Side-chain replacements in an antibody Fv directed at an AraC/XylS-type helix-turn-helix protein

The starting design was an antibody Fv of 223 residues, modelled against a surface of helices and loops on an HTH AraC/XylS-type domain-containing protein from Bacillales. All structures and binding changes described here were predicted by computation, not observed in experiments.

Target sequence: MHYSGAKSLLNYIKNHHHEPLSLTEVAKQFHFSPSYLSSYFSTHNKEGFNEYLNRIRIEEASKLLIQGAASISQISAMVGYSDHSYFCKVFKKVQGMSPSQFKRKHTTVKRWKR

Starting design: VH: QVQLKQSDAELVKPGASVKISCKASGYDFTKVFLHWVKQKPEQGLDWIGYIYPKNGSTKYNEKFKDKVTLTADKSSSTASMHLNSLTSEDSAVYFCKRTRNDIYYWGQGTTLTVSS VL: DILMTQSHKFMSTSVGDRVSITCKASQDVDIELAWYQQKPGRSPKVLIYSADRRDTGVPDRFTGSGSGTDFTLTISNVQSEDLTDYFCQQDNYDPETFGVGTKLELK

Predicted starting complex, target first:
């Protein structure tokens, strides 16, 4: 899991973040035990699996908010959250402000063209 | 420069089906959700649903899921709303609208009259 | 579904006055609130988005305020062309929902 295997694992999570993902499912996909994979995230990423997944999802949601093409409820669903209130809580924890405040901050100076 | 041009008013008989179209220009049609809204006199506005033209994904207000089908044609930058089994309750003005940076652009509206 | 309540269906005013139209959401919609003006036979025109931001070309006499559940559209120095319908809309949650409107009339 250290060199090429770790990169494949992280790419899988990044490419599938919009889907229901669990530590158990990812471990099964890569033929790891759940405890081994959990230990990997604790040791190398200094965050748990769910914290990592949330960070990836919120980073993607932030990009979508800046683009301005969808409502906040649509963005939460697009990045893999089934509970809109939970998404807003996680977003605020990761970004330090609500999705609405984040969008407002970044769209006031944003230019976009055809 | 953003424009949403809707099809002309329709007069149809009960039980028929109708297609109302919304042609977009002045922006990338595939990158922005397109919404539909129904307005009846003195009853206000009802959100019907949206389509995301990039991939054809739709979401419907439960009130309309058995009445309405939304489609989008990327090559013509045209969204369409199909209403089936028309009744007098479907008589209304129908709007398409889009959002960009929380700003909504509205089509001019299409008046549907269902009359025997 | 989030209910958007405008407490006054009609409001009377005079040209030059200041009027405030209120909108209350049945649950917290943050700042995802827009105000529209609609003239008879016309499509809605956005005045205010994100609770307090004026759309391009909207006169400074229109101001929006509030967050969460309580929102206000204020029109200072009312003009004769302002005597029409106003409604709020939230889009923080699906389905998007609208206030039934407030008609501003000459006193």
């Amino acid at each position: 899991m250290h060199y090429s295997g770790a990169k494949s694992l992280l790419n899988y999570i990044k490419n599938h973040h919009h889907e229901p993902l669990s530590l158990t499912e990812v471990a099964k996909q890569f033929h790891f035990s759940p405890s081994y994979l959990s230990s990997y995230f604790s040791t190398h990423n200094k965050e748990g699996f769910n914290e990592y997944l949330n960070r990836i999802r919120i980073e993607e949601a932030s990009k979508l908010l800046i683009q301005g093409a969808a409502s906040i409820s649509q963005i939460s669903a697009m990045v893999g959250y089934s509970d809109h209130s939970y998404f807003c809580k996680v977003f605020k924890k990761v970004q330090g402000m609500s999705p609405s405040q984040f969008k407002r901050k970044h769209t006031t100076v944003k230019r976009w063209k055809r | 420069q953003v424009q949403l041009k809707q099809s002309d008013a329709e007069l149809v008989k009960p039980g028929a089906s109708v297609k109302i179209s919304c042609k977009a220009s002045g922006y990338d049609f595939t990158k922005v959700f397109l919404h539909w809204v129904k307005q009846k006199p003195e009853q206000g506005l009802d959100w019907i649903g949206y389509i995301y033209p990039k991939n054809g994904s739709t979401k419907y207000n439960e009130k309309f899921k058995d009445k309405v089908t939304l489609t989008a044609d990327k090559s013509s930058s045209t969204a369409s709303m199909h209403l089936n089994s028309l009744t007098s309750e479907d008589s209304a003005v129908y709007f398409c609208k889009r959002t960009r940076n929380d700003i909504y652009y509205w089509g001019q509206g299409t008046t549907l009259t269902v009359s025997s | 579904d989030i209910l958007m309540t405008q407490s006054h269906k009609f409001m009377s005013t005079s040209v030059g006055d200041r009027v405030s139209i209120t909108c209350k959401a049945s649950q917290d919609v943050d700042i995802e609130l827009a105000w529209y003006q609609q003239k008879p036979g016309r499509s809605p025109k956005v005045l205010i988005y994100s609770a307090d931001r004026r759309d391009t070309g909207v006169p400074d006499r229109f101001t929006g305020s509030g967050s969460g559940t309580d929102f206000t559209l204020t029109i200072s120095n009312v003009q004769s062309e302002d005597l029409t319908d106003y409604f709020c809309q939230q889009d923080n949650y699906d389905p998007e929902t609208f206030g039934v409107g407030t008609k501003l009339e000459l006193k």

Numbering runs sequentially along each chain and follows no antibody scheme. Binder residues are marked VH or VL, and unmarked residues belong to the target.

In the starting model, VH Phe33 rested on Ala70, Gln74 and Met78, VH Tyr50 on Gln74, and VH Arg100 on Trp112, while VH Asn101 shared a main-chain hydrogen bond with Gly68. VL Asp30, VL Ile31 and VL Glu32 gathered around Ser100, and the glutamate formed a salt bridge with Lys103. Arg104 was held by VL Asp52 and a backbone hydrogen bond from VL Ser50, although the like-charged VL Arg53 lay close by. VL Tyr93 leaned on His84, and VL Asp94 hydrogen-bonded to Ser73. Each design was built on and compared with the baseline, meaning the best design up to that point.

The first design combined VH Y50I in CDR-H2 with VH R100K in CDR-H3, and the predicted verdict was a loss. The original side chains had lain against Gln74 and Trp112, respectively. The variant could not be placed on the target with confidence, so its contacts offered no explanation and neither replacement could be blamed alone.

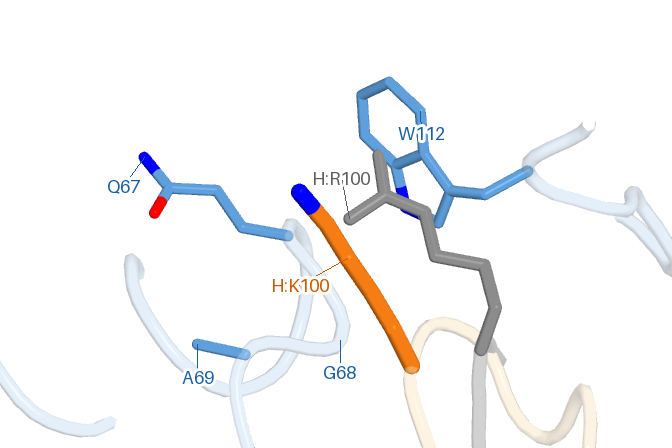
VH R100K is shown near target Gln67, Gly68, Ala69 and Trp112, with the old side chain in gray, the new one in orange and the target's residues in blue. The close-ups each come from a single predicted structure, whose polar contacts are dashed; some don't hold up in repeat predictions, and the text doesn't count them.

VH R100G was evaluated alone, and the computed effect was neutral. Glycine gave up the packing on Trp112 and only grazed Gly68 and Ala69, which suggested that the arginine contributed little net binding. The starting design remained the baseline.

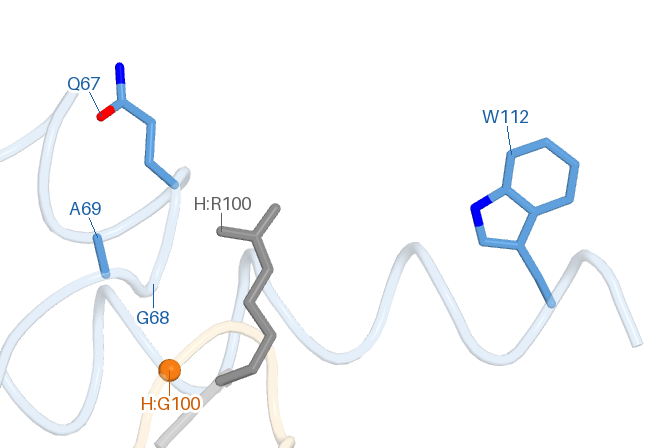
VH R100G is shown with target Gln67, Gly68, Ala69 and Trp112.

The prediction for VL I31L, in CDR-L1, placed it above the baseline. Leucine lay against Ser100 and Arg104 as isoleucine had, and a hydrogen bond appeared elsewhere, between VL Tyr49 and Arg111. Moving the side-chain branch away from the backbone may have eased the fit, though the local contacts did not explain the gain. The replacement was carried forward.

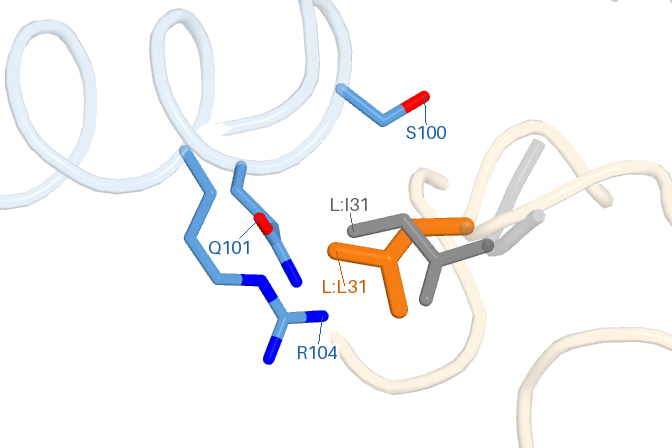
VL I31L is shown with target Ser100, Gln101 and Arg104.

Against this new baseline, VH V32M with VH F33Y, both in CDR-H1, was predicted to be worse. Methionine pressed on Ala69, which valine had scarcely reached, and tyrosine kept the contacts of phenylalanine with Ala70, Gln74 and Met78. No lost contact accounted for the result. The longer methionine or the added hydroxyl might have been poorly accommodated, and the pair was discarded.

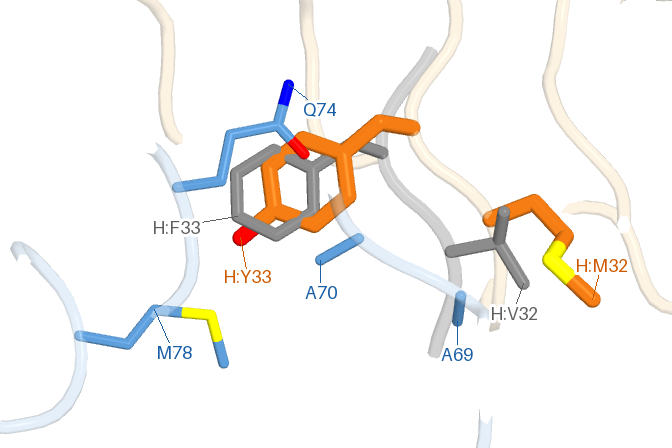
VH V32M and VH F33Y are shown with target Ala69, Ala70, Gln74 and Met78.

Between the baseline and a design carrying VH T99M and VH D102G in CDR-H3, the better predicted binder was the variant. Threonine had only brushed Gly68 and Ala69, whereas methionine lay along the loop from Gly68 to Ser71, whose small residues leave room for a long, flexible, nonpolar side chain. Glycine surrendered the aspartate's packing and salt bridge with Lys103 but made a main-chain hydrogen bond with Gly68. VL Arg53 also gained hydrogen bonds to Thr107 and the backbone of Arg104, and VL Asp91 settled against Ser71. Closer seating plausibly outweighed the lost charge pair, although neither replacement was tested alone. Both entered the baseline.

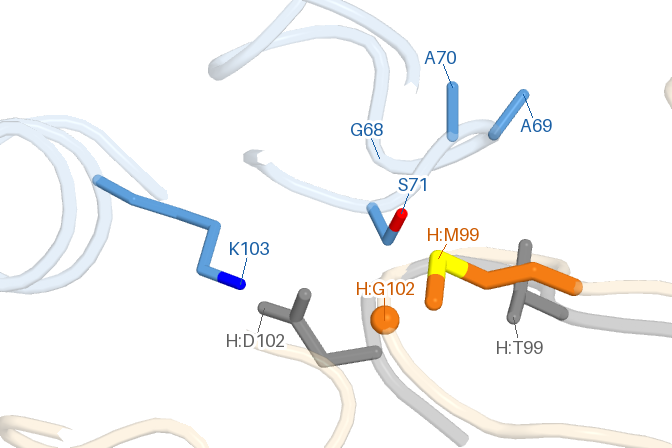
VH T99M and VH D102G are shown with target Gly68, Ala69, Ala70, Ser71 and Lys103.

The predicted affinity with VH Y50H roughly equalled that of the baseline. Histidine kept a ring against Gln74 and added a hydrogen bond to it. Such bonds must repay the cost of displacing water, which may be why this one brought no advantage. Like every design that merely tied, it was not carried forward.

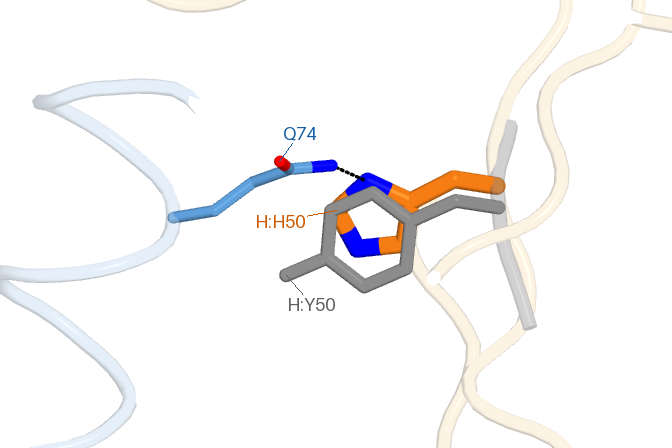
VH Y50H is shown with target Gln74.

For VL D55Q in CDR-L2, the computed verdict was neutral. Aspartate had made glancing contact with Arg114, and glutamine found no lasting partner, as might be expected at the rim of an interface.

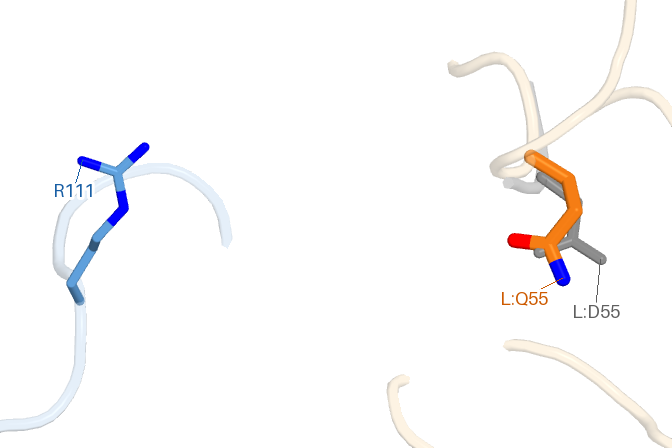
VL D55Q is shown with target Arg111.

VL N92D, in CDR-L3, was evaluated next and was also predicted to be neutral. Aspartate preserved the backbone hydrogen bond to His84 and added a side-chain bond to the same residue, apparently with little net return.

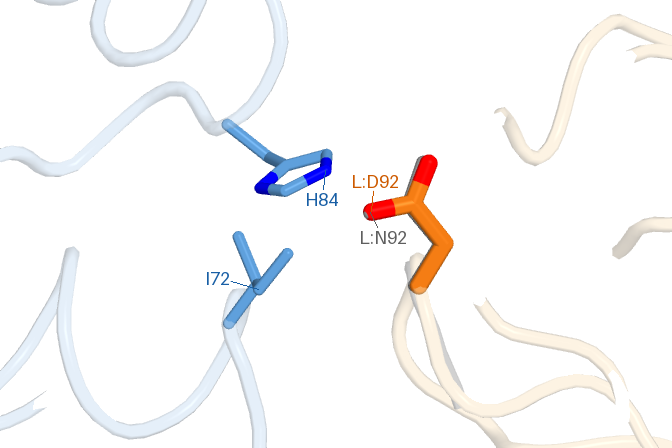
VL N92D is shown with target Ile72 and His84.

Modelling placed VH G102L level with the baseline. The main-chain bond with Gly68 survived, and leucine added packing against Gly68 and Lys103, while VH Met99 lost its contact with Ser71. These changes may have cancelled, and the position evidently did not require glycine.

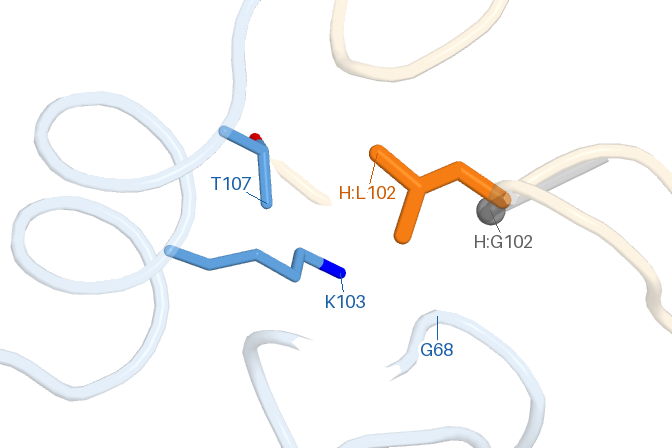
VH G102L is shown with target Gly68, Lys103 and Thr107.

Relative to the baseline, the framework replacement VL Y49R together with VL D91N in CDR-L3 was predicted to bind less well. Tyrosine had both packed against and hydrogen-bonded to Arg111, whereas arginine merely skimmed Thr107. Asparagine reduced the aspartate's packing on Ser71 to faint contact with Ser71 and Ile72. The bond from VL Ser50 to Arg104 also disappeared, although VL Leu31 reached Gln101. Both replacements made the binder more positive opposite a basic surface, a possible cause of the loss, but their effects could not be separated. Neither was kept.

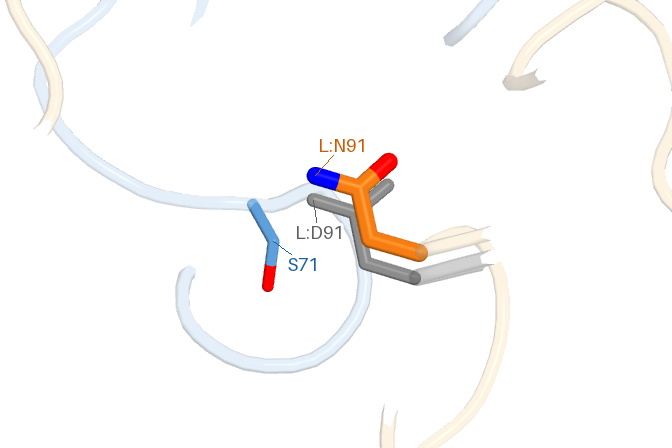
VL D91N is shown with target Ser71.

Of the baseline and a design pairing VL D55G with VL N92S, neither was predicted to be the better binder. Glycine lost the marginal contact with Arg114, and serine retained the backbone hydrogen bond to His84, an interaction that needs no particular side chain.

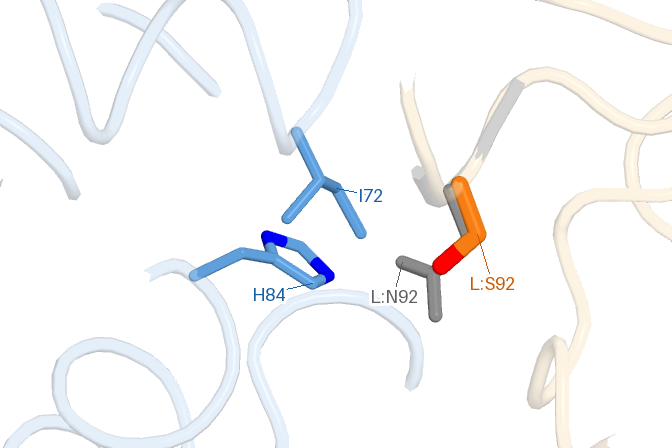
VL N92S is shown with target Ile72 and His84.

The computed affinity with VH G102I was about that of the baseline. Isoleucine maintained the main-chain bond with Gly68 and added contacts with Lys103 and Thr107. Glycine, leucine and isoleucine all made this bond and fared alike, so backbone placement appeared to matter more here than bulk.

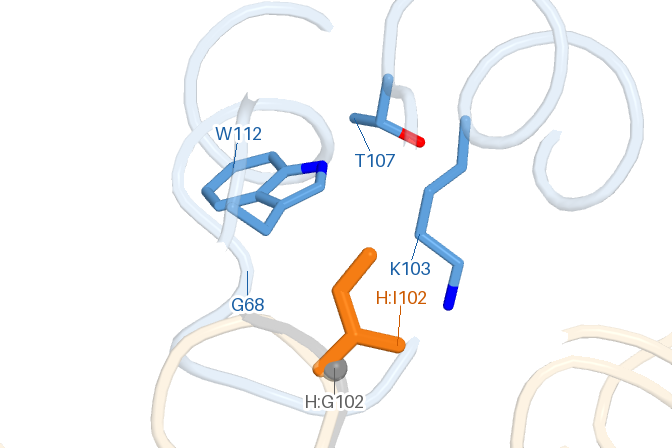
VH G102I is shown with target Gly68, Lys103, Thr107 and Trp112.

VL L31W returned a neutral prediction. Tryptophan still lay against Arg104 but exchanged the leucine's packing on Ser100 for a backbone hydrogen bond, and VL Arg53 ceased to pack against Arg104. The large ring seemed to redistribute contacts without improving them.

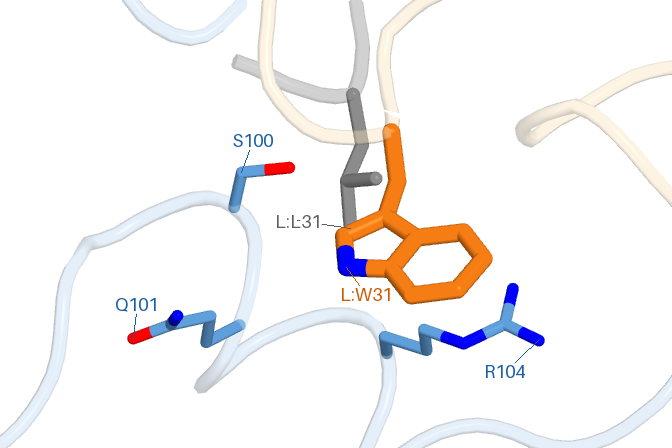
VL L31W is shown with target Ser100, Gln101 and Arg104.

When VH F33L was evaluated, the predicted effect was unfavorable. Phenylalanine had spanned Ala70, Gln74 and Met78, but leucine reached only Gln74, and VH Met99 again drew away from Ser71. Hydrophobicity alone thus seemed insufficient, and the breadth of the ring was probably needed to cover the nonpolar alanine and methionine of the target. Phenylalanine was retained.

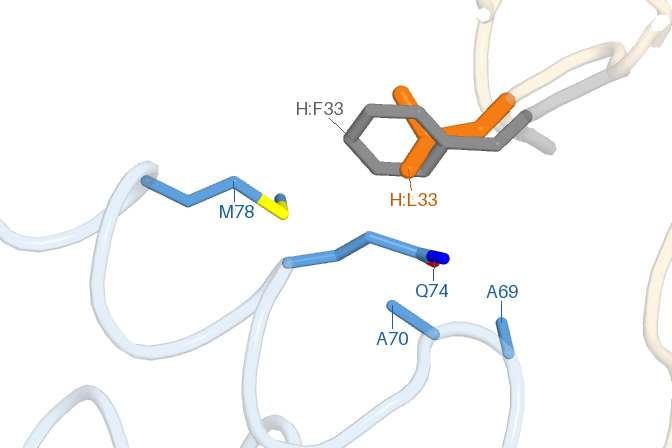
VH F33L is shown with target Ala69, Ala70, Gln74 and Met78.

The calculation put VH N101Q, in CDR-H3, on a par with the baseline. Both amide residues bonded to Gly68 backbone to backbone, which probably explains why an extra methylene group made little difference.

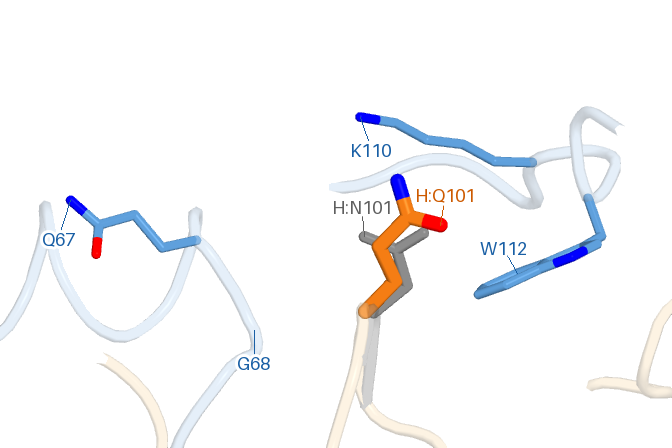
VH N101Q is shown with target Gln67, Gly68, Lys110 and Trp112.

Compared with the baseline, VL T56V in CDR-L2 was predicted to be equivalent. Threonine had been only just within reach of Arg114, and valine had no consistent contact with the target, so the hydroxyl appeared dispensable.

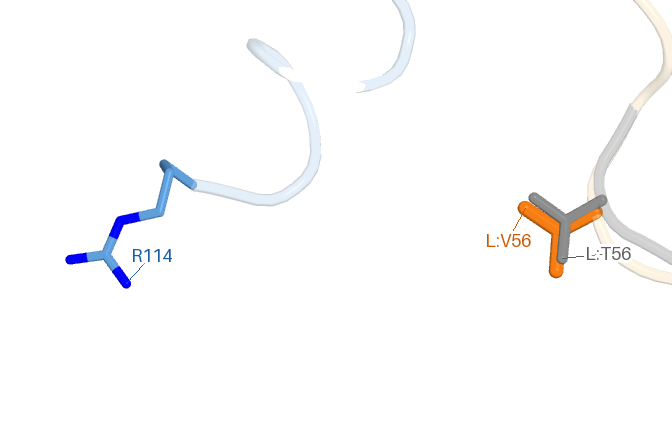
VL T56V is shown with target Arg114.

Between the baseline and a design with VL L31D and VL E32F, the better predicted binder was the baseline. Aspartate traded the leucine's packing on Ser100 and Arg104 for a salt bridge with Arg104. Phenylalanine kept the glutamate's packing on Ile72 and Ser100 and added Pro99, but could supply neither its hydrogen bond to Ser100 nor its salt bridge with Lys103. Elsewhere, VL Asp30 switched its hydrogen bond from Ser98 to Ser100, VL Asn92 gained one to His84, and VL Arg53 lost its packing and hydrogen bond with Arg104. Losing the glutamate's polar contacts was a plausible cause, though either replacement could have contributed. The pair was set aside.

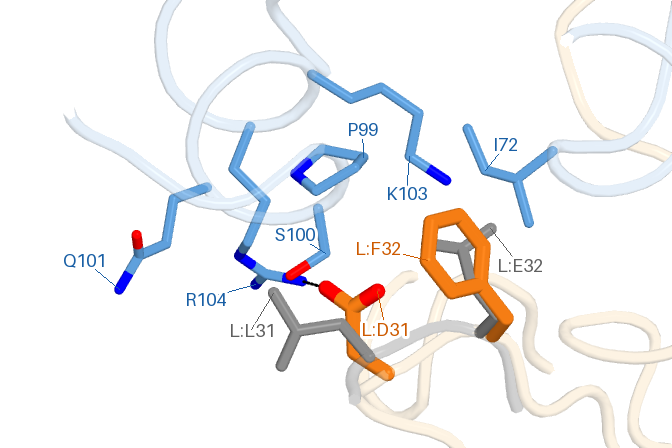
VL L31D and VL E32F are shown with target Ile72, Pro99, Ser100, Gln101, Lys103 and Arg104.

The expected affinity with VL D52E, in CDR-L2, was much the same as that of the baseline. The longer acid preserved the salt bridge with Arg104. VL Leu31 gained contact with Gln101, and the charge of VL Arg53 no longer sat close to Arg104, but these shifts brought no evident benefit.

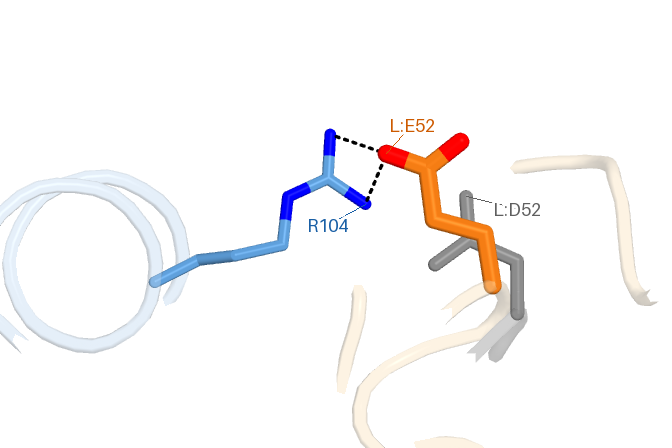
VL D52E is shown with target Arg104.

The best design overall therefore carried VL I31L, VH T99M and VH D102G. It was predicted to bind far better than the starting design, and its interface was modelled with moderate confidence.

Final design: VH: QVQLKQSDAELVKPGASVKISCKASGYDFTKVFLHWVKQKPEQGLDWIGYIYPKNGSTKYNEKFKDKVTLTADKSSSTASMHLNSLTSEDSAVYFCKRMRNGIYYWGQGTTLTVSS VL: DILMTQSHKFMSTSVGDRVSITCKASQDVDLELAWYQQKPGRSPKVLIYSADRRDTGVPDRFTGSGSGTDFTLTISNVQSEDLTDYFCQQDNYDPETFGVGTKLELK

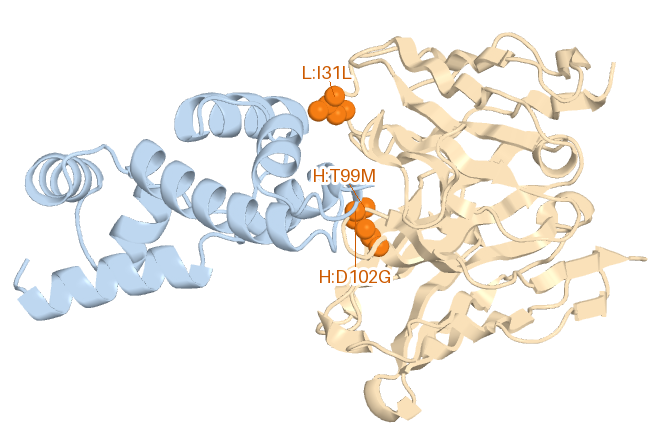
The whole final complex is shown with the target in pale blue, the binder in pale orange and the side chains that differ from the start as orange spheres.

Taken together, the predictions favored close nonpolar packing on the target's Gly68 to Ser71 loop and the helix after it, with methionine at VH 99 and phenylalanine at VH 33. Beside these, VH 101 and VH 102 bonded to Gly68 through the main chain. The former accepted asparagine or glutamine, and the latter glycine, leucine or isoleucine. Gln74 was met by a hydrogen bond from VH His35 and by a ring, tyrosine or histidine, at VH 50.

On the basic surface from Ser100 to Arg111, the favored arrangement had leucine or tryptophan at VL 31, glutamate at VL 32 facing Lys103, either acid at VL 52 facing Arg104, and tyrosine at VL 49 against Arg111. VH 100, VL 55, VL 56 and VL 92 each tolerated change, and extra hydrogen bonds to Gln74 or His84 earned no clear gain. The predictions argued against shrinking VH Phe33 to leucine. On evidence from paired replacements only, they also argued against VH Y50I with VH R100K, enlarging VH 32 and VH 33 together, adding net positive charge at VL 49 and VL 91, and reversing the nonpolar and acidic pattern of VL 31 and VL 32.